# Nanobody mutations against Gloeothece coenzyme PQQ synthesis D

The target is coenzyme PQQ synthesis D from Gloeothece.

Target sequence: MLFKFRSDIKLYKFEDLGIVLDETKETCYILNQTATWLLSMMSEFVTLEDLSTLAKQKYQTETKDNIFFEIQEIMRYLSERNIIEVKFCGD

Starting nanobody, numbered sequentially rather than by an antibody scheme: QVQLVESGGGVVQTGDSLMLSCTVSGHISNIFIMGWFRQTPRKQREFVAAIIVIVGVTIYGNSVKGRFTVSRDNAKNMVYLRMNSLKPEDTAVYFCAVLDLTGEQKIFTPGYTYWGQGTQVTVSS

All structures and outcomes here come from computation, not experiment.

## Candidate 1: T102E and F108T

Swapped into the starting design, T102E and F108T boost predicted binding. In the binder's CDR3 loop, position 102 loses a faint contact with target I30. T108 keeps F108's packing against target E26 and adds a hydrogen bond, while binder K106 gains one to the backbone of target K25. A hydroxyl plausibly suits this acidic neighbor, though neither mutation is isolated. Both carry forward into the reference, the best design so far.

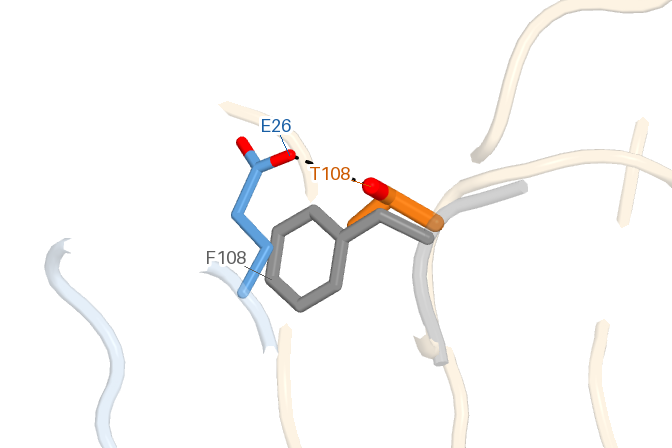
F108T beside target E26, with the old side chain gray, the new one orange and the target blue. Each close-up shows one of several predicted models, with close polar atoms joined by dashes; only those that persist from model to model count as bonds in the text.

## Candidate 2: I54L and G103P

Predicted binding for the I54L/G103P variant is weaker than for the reference. In CDR2, L54 still touches target F14 but loses target I19. In CDR3, P103 retains the backbone hydrogen bond with target I30. Binder F32 picks up target C28 and I30, while binder L101 leaves C28. Either mutation could be responsible, and neither is kept.

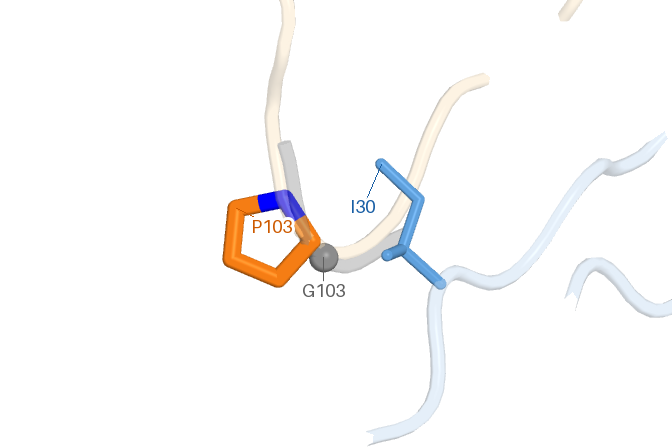
G103P beside target I30.

## Candidate 3: I54L and Q105I

I54L with Q105I: a far worse predicted binder. In the reference, I54 rests against target F14 and I19, and Q105 pairs its backbone with target C28. The variant cannot be placed reliably, so no new contacts are available to explain the drop.

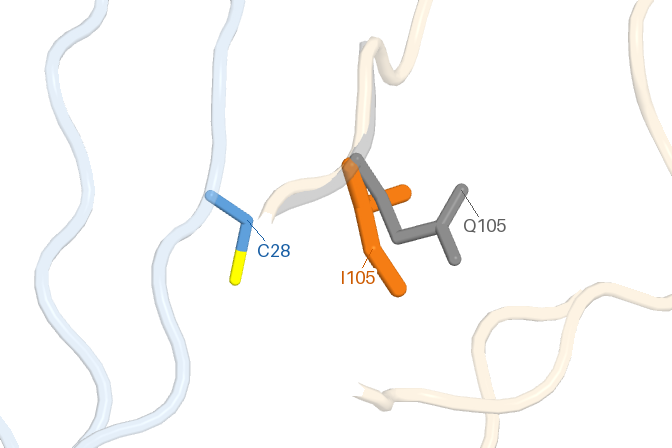
Q105I beside target C28.

## Candidate 4: I107W

I107W is expected to make the nanobody bind more tightly than the reference. Isoleucine packs against target C28 and makes a backbone hydrogen bond with target E26. Tryptophan keeps both and spreads across target L21, E23, E26 and T27, suggesting that a broad ring covers this surface better. Binder I52 also gains target L21, although binder K106 loses its bond to target K25. I107W joins the reference.

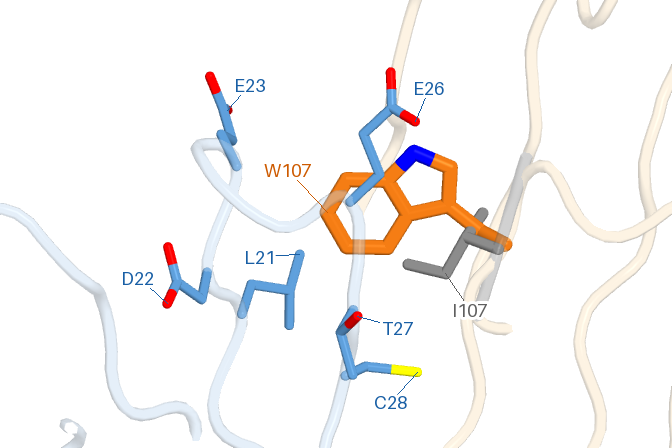
I107W among target L21, E23, E26, T27 and C28.

## Candidate 5: I54L and G103P

Introduced into the W107 reference, I54L and G103P impair modelled binding. Position 54 touches target F14 before and after, and position 103 keeps its backbone bond with target I30. These contacts do not explain the loss.

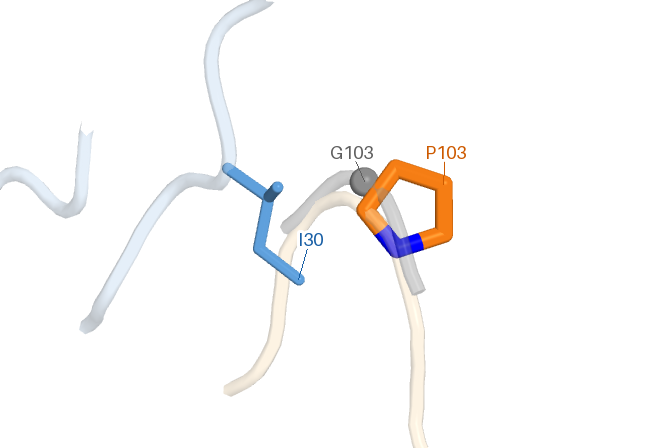
G103P next to target I30.

## Candidate 6: G103F and E104Q

Computed binding strength for the G103F/E104Q variant is far below the reference's. F103 retains the backbone bond with target I30. Q104 still lies against target Y29, but a hydrogen bond replaces glutamate's salt bridge to target R81. Losing the charge pair may hurt, as may the bulk at 103; the two cannot be separated here.

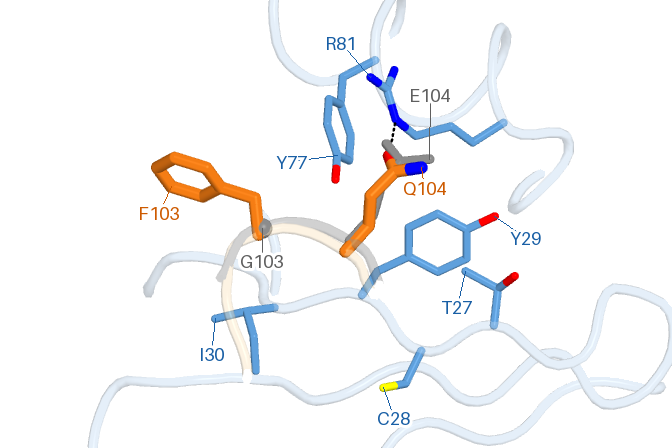
G103F and E104Q with target Y29, I30, Y77 and R81.

## Candidate 7: I54V

I54V: essentially no change in predicted binding. The smaller valine preserves the contact with target F14, which binder I31 now also touches. Isoleucine's extra carbon appears dispensable, but the reference keeps I54.

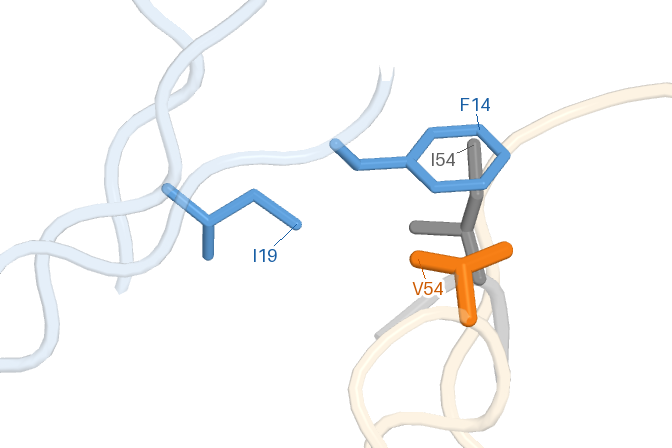
I54V beside target F14 and I19.

## Candidate 8: W107K and T108Y

W107K and T108Y are predicted to make a much looser binder than the reference, with no dependable bound arrangement. Lysine removes the ring that covers target L21 and its neighbors, and tyrosine replaces the small threonine bonded to target E26. Either could unsettle this end of CDR3.

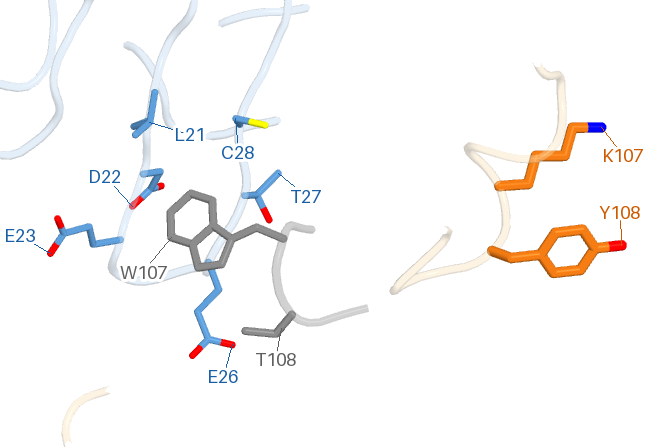
W107K and T108Y laid onto the reference pose, near target L21, E23, E26, T27 and C28.

## Candidate 9: G103P

Placed alone in the reference, G103P weakens predicted binding. The backbone bond with target I30 survives, while binder V55 loses target I19. Proline is therefore costly even without I54L, perhaps because its ring restricts the loop's backbone.

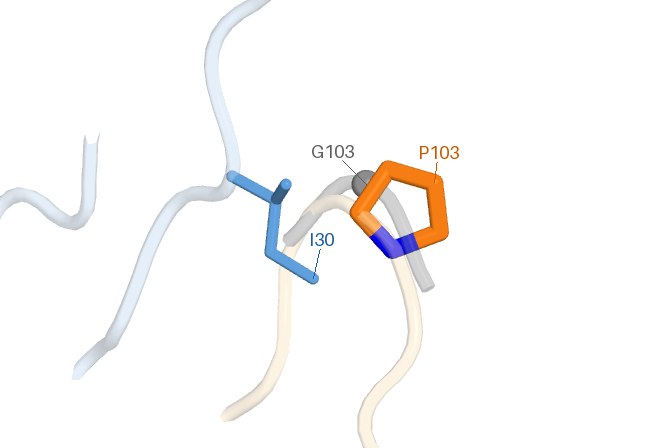
G103P with target I30.

## Candidate 10: G103A

Modelled affinity for the G103A variant is lower than for the reference. The backbone bond with target I30 persists, so the contacts offer no explanation. That even a methyl group hurts suggests a backbone shape or close fit best served by glycine.

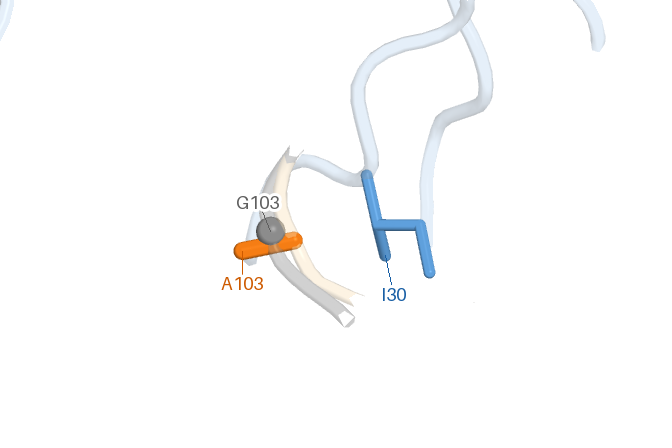
G103A beside target I30.

## Candidate 11: G103W

G103W: a worse binder by prediction. Tryptophan keeps the backbone bond and adds packing against target I30, but binder I59 loses target L21. The added contact apparently cannot make up for replacing glycine.

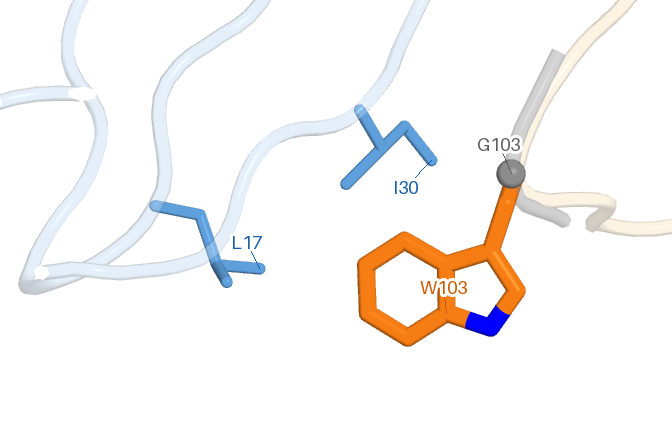
G103W near target L17 and I30.

## Candidate 12: Q105T and W107I

Q105T and W107I are expected to loosen binding relative to the reference. T105 maintains the backbone bond with target C28. I107 holds on to target E26 and C28 but gives up L21, E23 and T27. Reversing the favorable I107W mutation probably contributes, while the effect of Q105T remains unresolved.

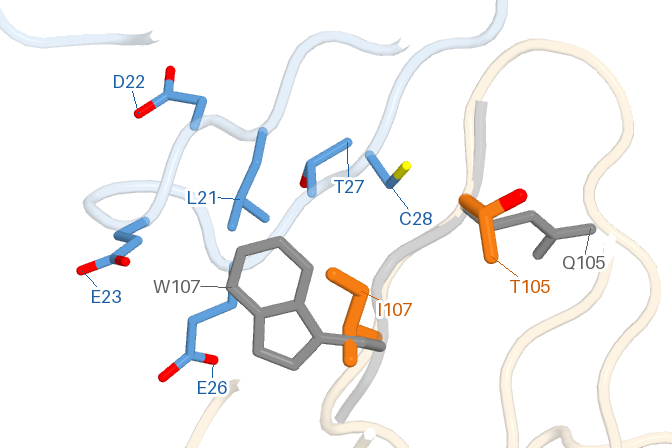
Q105T and W107I with target L21, E23, E26, T27 and C28.

## Candidate 13: Q105I

Swapped into the reference, Q105I impairs computed binding. Both residues make the backbone bond with target C28, so the contacts leave the loss unexplained. A side chain that branches next to the backbone, as isoleucine and threonine do, may fit less well than glutamine.

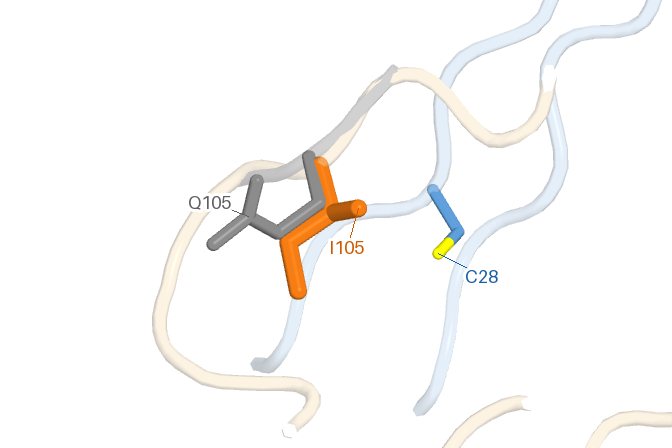
Q105I next to target C28.

## Candidate 14: L101V and T108G

Predicted binding strength for the L101V/T108G variant falls below the reference's. V101 loses leucine's packing against target C28 and I30. G108 loses the hydrogen bond to target E26 and only grazes it. Binder I54 also leaves target F14, binder K106 leaves target E26, and binder G103 loses its bond with target I30. Shortening both side chains seems to loosen the wider interface.

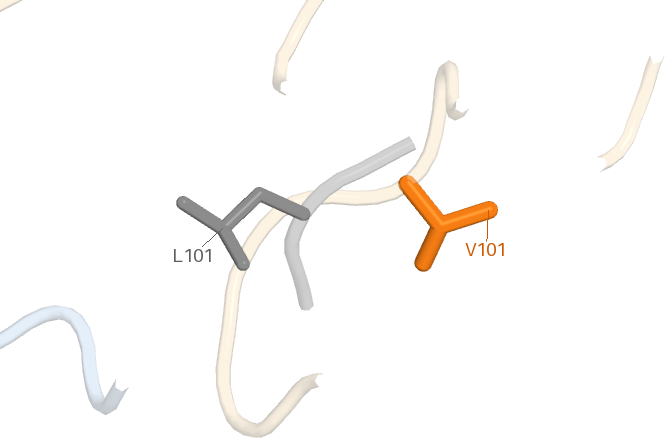
L101V, with the old binder laid onto the new pose and no target residue near enough to draw.

## Candidate 15: E104D

E104D: a weaker binder in the model. Aspartate keeps the packing against target Y29 and the salt bridge with target R81, adding packing against R81 and a hydrogen bond to target Y77. However, binder G103 loses its backbone bond with target I30. The shorter side chain may reach its partner at the expense of backbone alignment.

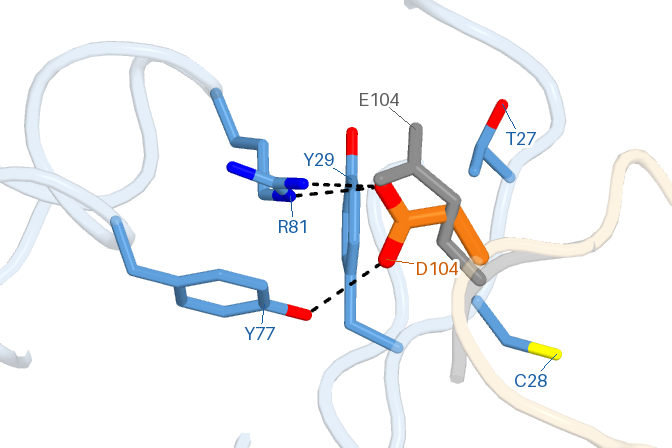
E104D among target Y29, Y77 and R81.

## Candidate 16: G103N and T108H

G103N and T108H are predicted to leave the nanobody far more loosely bound than the reference. They replace the glycine paired with target I30 and the threonine bonded to target E26. Both new residues are larger and might fit poorly, but the variant's placement is too uncertain to tell.

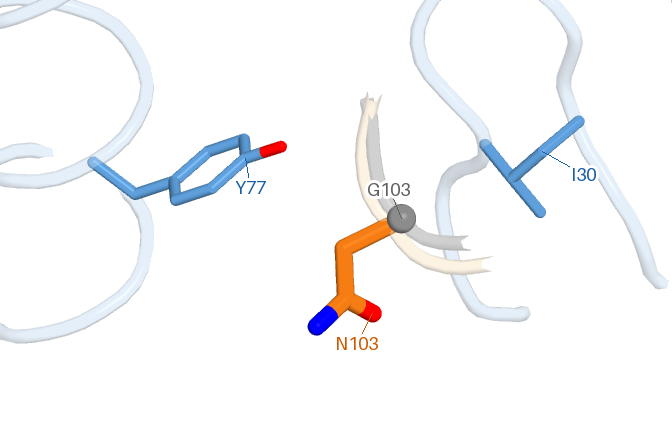
G103N near target I30 and Y77.

## Candidate 17: L101M and W107Y

Added to the reference, L101M and W107Y improve predicted binding. M101 keeps target I30 but loses target C28. Y107 retains packing against target L21, E26, T27 and C28 and the backbone bond with E26, giving up E23. Binder I52 loses target L21. These losses do not explain the gain; flexible methionine or the smaller ring may simply fit more comfortably. Both mutations carry forward.

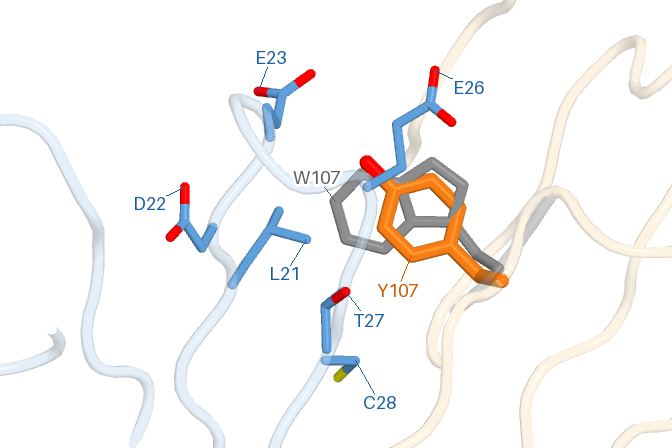
W107Y among target L21, E23, E26, T27 and C28.

## Candidate 18: Q105L and Y107S

Computed affinity for the Q105L/Y107S variant is far lower than for the reference, and no trustworthy complex emerges. Serine removes the ring covering target L21, E26, T27 and C28, while leucine replaces the glutamine paired with C28. Lost aromatic packing is a plausible cause, though Q105L may contribute.

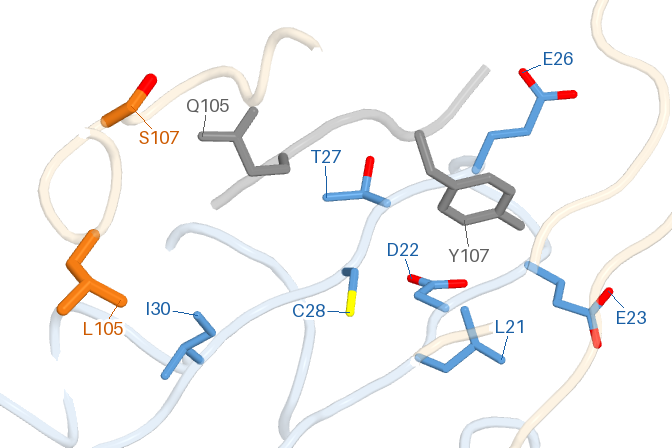
Q105L and Y107S laid onto the reference pose, near target L21, E26, T27, C28 and I30.

## The resulting design and what the target favors

Candidate 17 is the best overall, carrying L101M, T102E, I107Y and F108T relative to the start. Its predicted binding is far better than the starting design's, with moderate confidence in the modelled interface.

Final sequence: QVQLVESGGGVVQTGDSLMLSCTVSGHISNIFIMGWFRQTPRKQREFVAAIIVIVGVTIYGNSVKGRFTVSRDNAKNMVYLRMNSLKPEDTAVYFCAVLDMEGEQKYTTPGYTYWGQGTQVTVSS

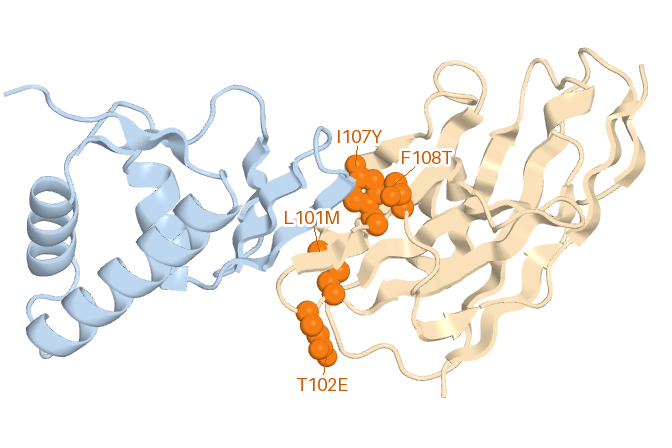
The final complex, with the target pale blue, the binder pale orange and side chains that differ from the start as orange spheres.

The predictions favor a CDR3 that runs along a target strand, with binder positions 103, 105 and 107 making backbone hydrogen bonds to target I30, C28 and E26, respectively. They prefer glycine at 103, glutamine at 105, and glutamate at 104 to reach target R81. Position 107 does best with an aromatic ring over target L21 and E26 to C28. Methionine at 101 against target I30 and threonine at 108 against target E26 also appear suitable, although each arrives with a second mutation.

In CDR2, hydrophobic residues at 52, 54, 55, 57 and 59 cover target Y12, F14, I19 and L21, with isoleucine and valine about equal at 54.

The predictions argue against replacing binder G103, shortening E104, putting isoleucine at 105 or removing the ring at 107. Neutralizing 104 and trimming 101 and 108 also look unfavorable, though only from paired mutations. Added contacts alone do not ensure better predicted binding, as G103W and E104D show.